Student: This site has a cysteine lying beside a patch of hydrophobic side chains, with charged residues around the edges. The target is the putative transcriptional regulator CtsR from Eubacteriales.

Target sequence: MSVLSDHIEDFIKELMTEADGMAELQRNELAQKFNCAPSQINYVLTTRFSPNRGYITQSRRGGGGYIRVIRLNIDKCDYVSQVIEQNLRHGINMRQATELIEGLVQTGLIGNGMKNVLLAAISDRALIAAPEQRNELRSSILREILASVLLREDE

Starting minibinder: PNRYERTAARLRDVYERVRGLLSEADRARFREFLDFVEENRASFENRGVPLSPEIRQQLREYRAFFQDLRDRGVDPDLMLIVLLMIKKLQ

Structure prediction before any mutation:
Amino acid sequence: MSVLSDHIEDFIKELMTEADGMAELQRNELAQKFNCAPSQINYVLTTRFSPNRGYITQSRRGGGGYIRVIRLNIDKCDYVSQVIEQNLRHGINMRQATELIEGLVQTGLIGNGMKNVLLAAISDRALIAAPEQRNELRSSILREILASVLLREDE
Amino acid sequence: PNRYERTAARLRDVYERVRGLLSEADRARFREFLDFVEENRASFENRGVPLSPEIRQQLREYRAFFQDLRDRGVDPDLMLIVLLMIKKLQ
């Protein structure tokens, strides 16, 4: 089902590109288009278009099934401050770290090359020597990399 | 609230959360920074005009102060947030 989720995600992203960062969707129409249950659409929206990934979703009152997905056009310092406050004051697991790194790509803070390097560097395999501290090391490493990137220490 | 007001409010919030970890001298320096941000509100709100050389120099000095607090382990996450807010003011 990840292939179907990827196709749904790509379609929504394409709609947002054409509409300057916003897509207005009918859940039932998408489900019909992709020949899937509306619950699969909900799954994609909650997992692929979350606030940690740089999106907000809004449901319209009145029951039309309309959902608005908005790519946040926010200041990068505000975004990273929120990430630190909500996620990096404690240890994070690999799933949480992956989601945060994907959000950094989506906001343009880092590129796909940097994403792949970070995912490798904070992986369970890379941190195998300190198994009881992986979650804390992961958050600490991400915090230091964000400091380096945003404060431009390596200009 | 506008961009400046959100930034200034965030800085005051950080001060209240870390003040118990700071020496008296560091508390005074942090309060001086908060006063500096308030006194120069017009300059920070006007994004179309470069900051004066004097303001830029003071921001460099405050950045160094907060980086030093961070390096000493004074709530490094919140010190990083202060550094991000200083970058936002520029």

How do they meet?

Tutor: Mainly through the binder's fourth helix, which lies against that cysteine, Cys77, and the target's Val80, Ile84, Leu150 and Leu151. All structures and effects here are predictions from a model, untested by experiment. Each design edits the parent sequence, meaning the best so far.

Student: What do D75Y and L78H do?

Tutor: They are predicted to impair binding severely. The binder's loop residue Asp75 forms a salt bridge with target Arg89, which tyrosine cannot replace, and histidine only grazes that arginine where Leu78 rests against it. Binder Asp77 loses Arg89 too, so the likely cost is the loosened hold on this residue.

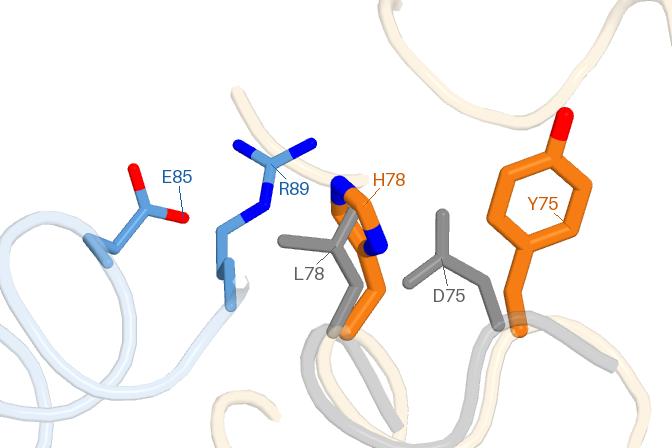
D75Y and L78H near target Glu85 and Arg89, with old side chains gray, new ones orange and target residues blue. Each close-up shows one of several predicted models, with close polar atoms joined by dashes; the discussion ignores those that don't recur across predictions.

Student: And R17L with L83A?

Tutor: Predicted affinity is lower. Leucine in the first helix gives up Arg17's salt bridge to target Glu85, and binder Arg3 loses its bridge to target Asp75. Ala83 still touches target Leu151, though with less side chain to bury. Either edit could be responsible.

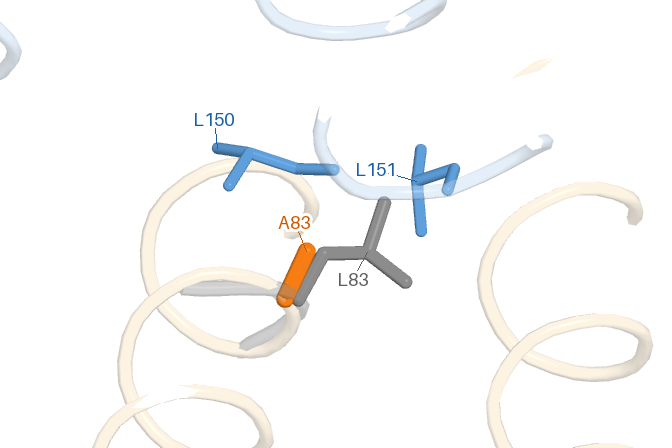
L83A beside target Leu150 and Leu151, with the old binder laid onto the new pose.

Student: What about R10I and K87R?

Tutor: This design is expected to hurt binding. Binder Arg10 only brushes the target, and isoleucine makes no lasting contact. In the fourth helix, Arg87 keeps lysine's contact with target Cys77 and its hydrogen bond to the Leu150 backbone, but no longer nestles against Leu150. Keeping the charge need not keep the fit.

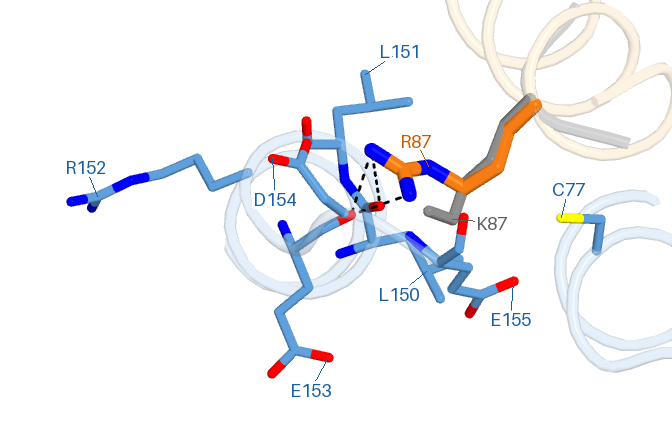
K87R with target Cys77 and the stretch from Leu150 to Glu155.

Student: How does L84A with K87S fare?

Tutor: It is predicted to diminish binding sharply, and no reliable pose emerges. In the parent sequence, Leu84 sits among target Cys77, Val80, Leu150 and Leu151, with Lys87 alongside. Shortening both plausibly leaves that hydrophobic patch uncovered.

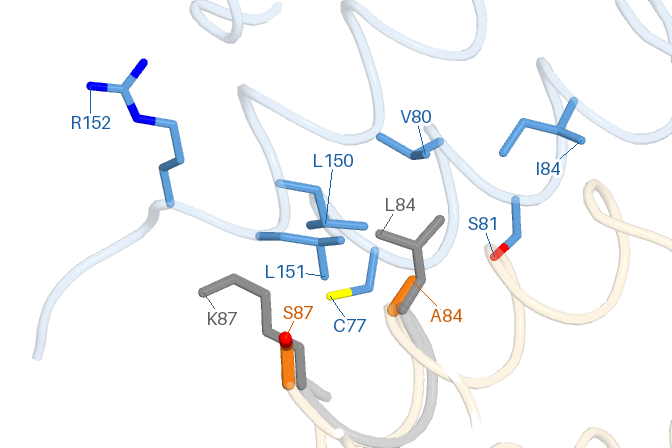
L84A and K87S with target residues including Cys77, Val80, Leu150 and Leu151.

Student: What happens with R10Y and D77E?

Tutor: Predicted affinity is higher, and this becomes the parent sequence. Tyr10 hydrogen-bonds to target Glu85, which arginine hardly reached, and binder Arg6 gains a salt bridge to target Asp20. Glu77 lies against target Arg89 and Arg143 as aspartate did, but bridges only to Arg143. The new first-helix contacts may explain the gain, though neither edit is isolated.

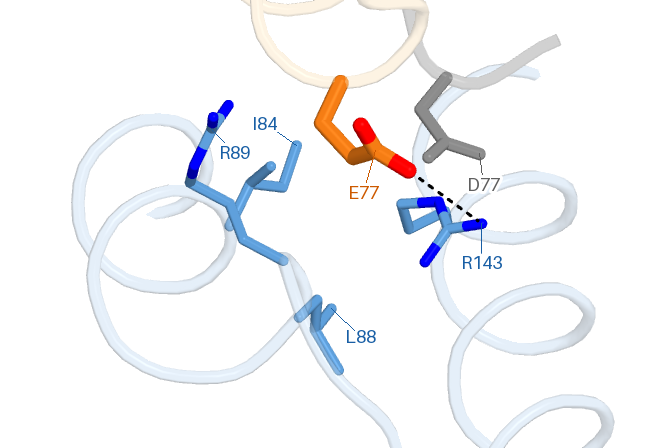
D77E with target Ile84, Leu88, Arg89 and Arg143.

Student: And L83K with L84F?

Tutor: Predicted binding is about the same, so the parent sequence stays. Lys83 still leans on target Leu151, presumably through its hydrocarbon stem. Phe84 keeps leucine's partners and also reaches target Ile84 and Ala147. The patch seems to have room for a ring, with no net benefit in this pair.

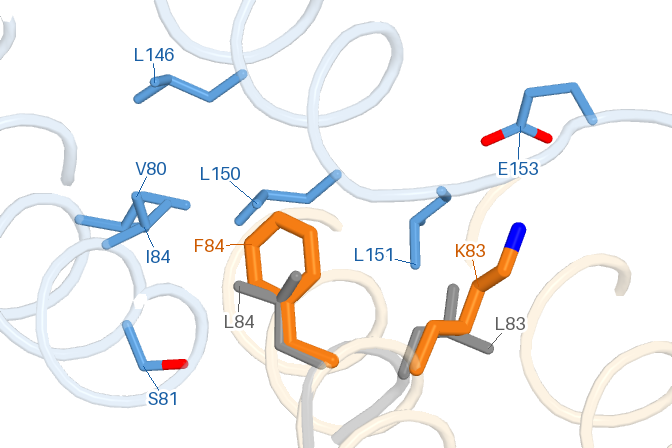
L83K and L84F with target residues including Val80, Ile84, Leu150 and Leu151.

Student: What do R70E and L84Y do?

Tutor: Predicted affinity is far lower, with no trustworthy pose to inspect. Arg70, in the binder's third helix, pairs with target Glu144, so reversing its charge could bring repulsion. Tyrosine would also put a hydroxyl into the hydrophobic patch that accepted phenylalanine. Both explanations are inferences.

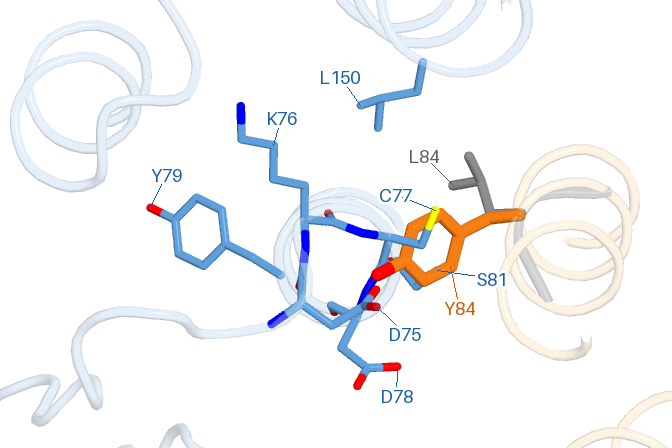
L84Y laid onto the earlier design's pose, near target residues including Cys77, Ser81 and Leu150.

Student: How about R17W and K87H?

Tutor: They are expected to hurt binding badly, and the binder's placement is again uncertain. Tryptophan cannot reproduce Arg17's salt bridge with target Glu85. Histidine is shorter and stiffer than Lys87, so it may be unable to lie along target Leu150 and Leu151 while reaching the Leu150 backbone.

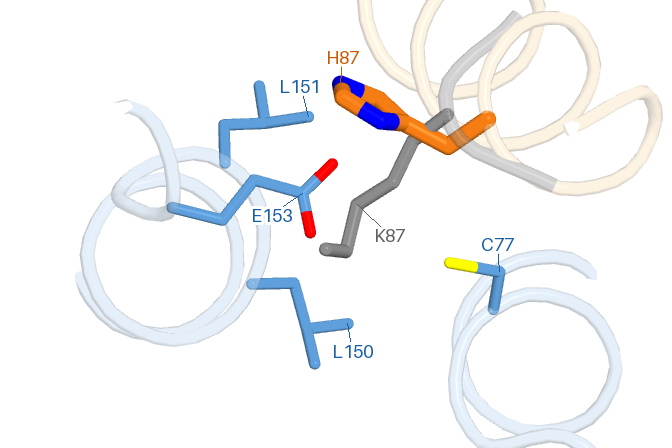
K87H laid onto the earlier design's pose, beside target Cys77, Leu150, Leu151 and Glu153.

Student: What comes of Y10R with M85Q?

Tutor: The pair is predicted to boost binding and is carried forward. Met85, in the fourth helix, only skims target Cys77, Asp78 and Ser81, whereas glutamine's amide hydrogen-bonds to Asp78 and Ser81. A polar group appears to suit this spot. Meanwhile Arg10 trades tyrosine's bond with target Glu85 for a salt bridge to Asp78, so it may contribute as well.

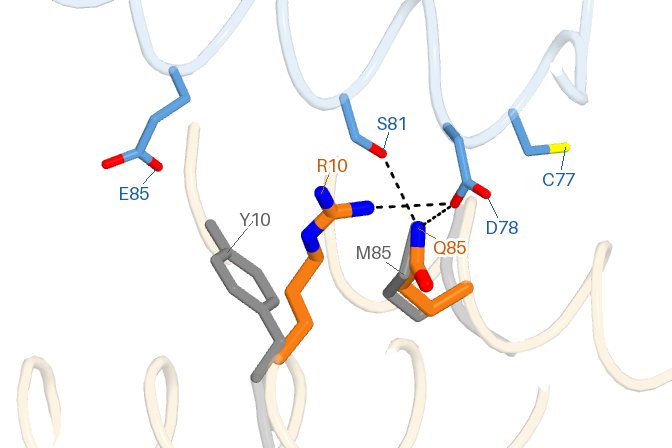
Y10R and M85Q with target Cys77, Asp78, Ser81 and Glu85.

Student: And V49E with P53E?

Tutor: Predicted affinity is essentially unchanged, and the edits are not kept. Binder position 49 is in a loop and 53 is in the third helix. Neither has a lasting contact with the target before or after, which fits the result.

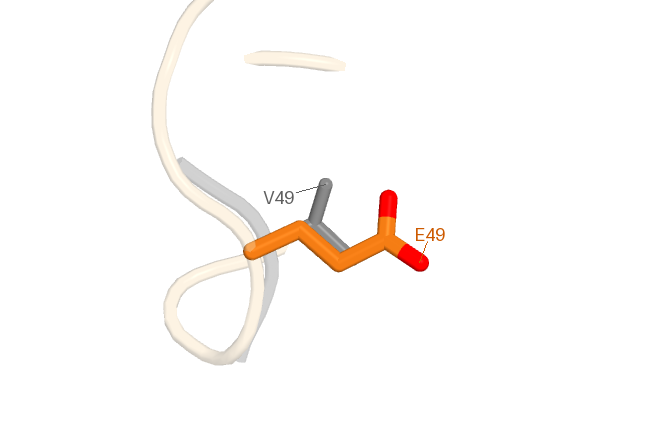
V49E with the old binder laid onto the new pose and no target residue close enough to draw.

Student: What about R10Y and E61D?

Tutor: This design is predicted to improve binding and becomes the parent sequence. Tyr10 gives up arginine's bridge to target Asp78, but rests its ring on target Glu85 and hydrogen-bonds to it. Position 61, in the third helix, stays clear of the target. Tyrosine is thus the likelier cause, though an indirect effect of Asp61 remains possible. If so, the previous gain probably owes more to Gln85 than to Arg10.

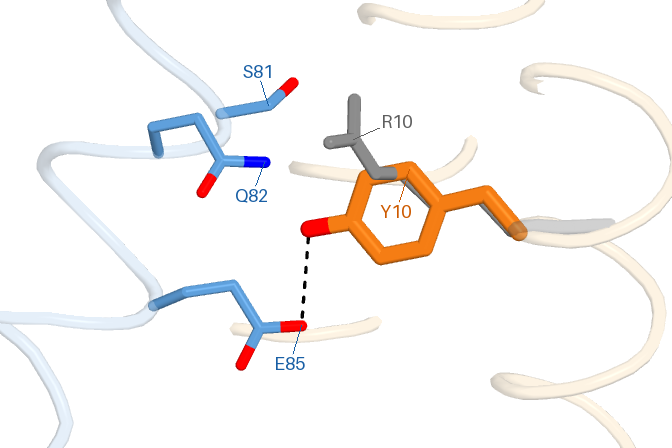
R10Y near target Ser81, Gln82 and Glu85, with the old binder laid onto the new pose.

Student: How do L78K and L83F fare?

Tutor: They are predicted to diminish binding greatly. Lys78 gains a salt bridge to target Glu85, but puts a positive charge beside target Arg89, where leucine was neutral. Binder Tyr10 and Arg17 both lose Glu85, so the new bridge seems to displace existing contacts. Phe83 keeps leucine's contact with target Leu151, and its share is unclear.

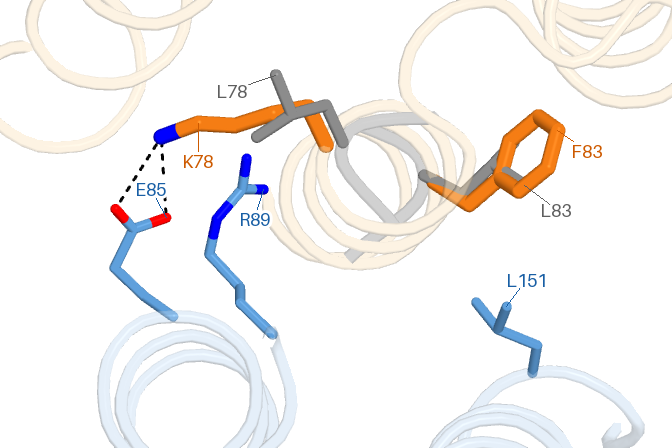
L78K and L83F with target Glu85, Arg89 and Leu151.

Student: What happens with K87F and K88H?

Tutor: Predicted affinity is much lower. Phe87 still touches target Cys77 but loses Leu150 and Leu151, and its ring cannot donate the hydrogen bond to the backbone. At the end of the fourth helix, His88 hydrogen-bonds to target Asp75 but forfeits lysine's salt bridge with Asp78. Binder Leu84 also slips off Cys77, suggesting that this end sits less snugly.

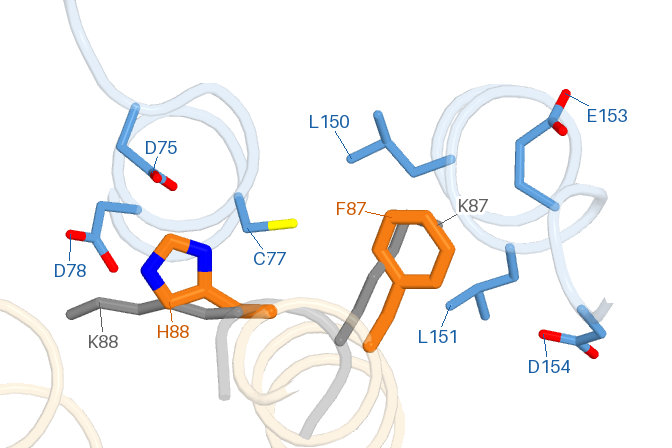
K87F and K88H with target residues including Asp75, Cys77, Asp78, Leu150 and Leu151.

Student: And E77D with L78W?

Tutor: That is expected to hurt binding. Asp77 keeps the bridge to target Arg143 but no longer touches Arg89. Trp78 spreads across target Glu85 and Arg89, while binder Asp75 loses its bridge to Arg89. The bulky ring may disturb that arginine's surroundings, though the shorter acid could matter too.

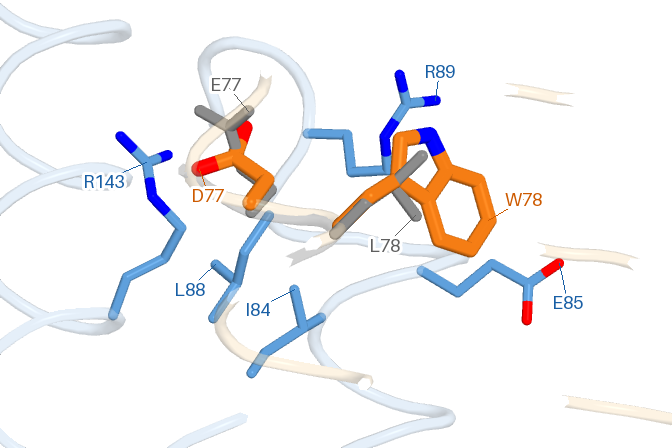
E77D and L78W with target Ile84, Glu85, Leu88, Arg89 and Arg143.

Student: What do L78E and K88R do?

Tutor: They are predicted to impair binding heavily. Glu78 adds a salt bridge to leucine's contact with target Arg89, and Arg88 moves lysine's bridge from target Asp78 to Asp75. However, binder Tyr10 loses its hydrogen bond to target Glu85, and Gln85 loses its bond to target Asp78. Those losses may count, but the contacts don't fully explain so large a drop.

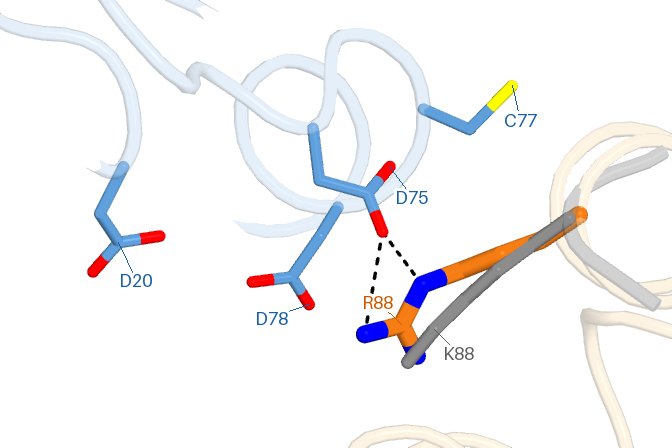
K88R with target Asp20, Asp75, Cys77 and Asp78.

Student: Which design is best overall?

Tutor: The one carrying R10Y, E61D, D77E and M85Q. Its predicted affinity is far higher than at the start, and its interface is modelled with confidence.

Final sequence: PNRYERTAAYLRDVYERVRGLLSEADRARFREFLDFVEENRASFENRGVPLSPEIRQQLRDYRAFFQDLRDRGVDPELMLIVLLQIKKLQ

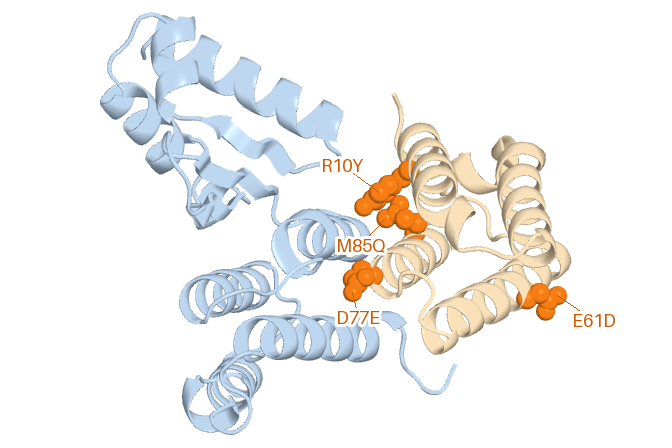
The final complex, with the target pale blue, the binder pale orange and side chains that differ from the start as orange spheres.

Student: So what does this target want from a binder?

Tutor: The predictions favor a hydrophobic helix face, with binder Leu80, Ile81 and Leu84 covering the patch around target Val80, Ile84, Leu150 and Leu151. Binder position 84 accepts leucine or phenylalanine, while designs with alanine or tyrosine there fare badly. Lysine is favored at 87, lying along target Leu150 and bonding to its backbone.

Around that core, they favor matched polar partners: binder Gln85 and Lys88 for target Asp78, Tyr10 and Arg17 for target Glu85, Asp75 and Glu77 for target Arg89 and Arg143, and Arg70 for target Glu144. At binder position 78, plain leucine against Arg89 fares better than any design with a charge or ring there.

Since the edits come in pairs, these preferences are tentative. Still, the predictions argue against shrinking the core side chains, replacing Lys87, or adding a salt bridge at the expense of the hydrogen bonds around it.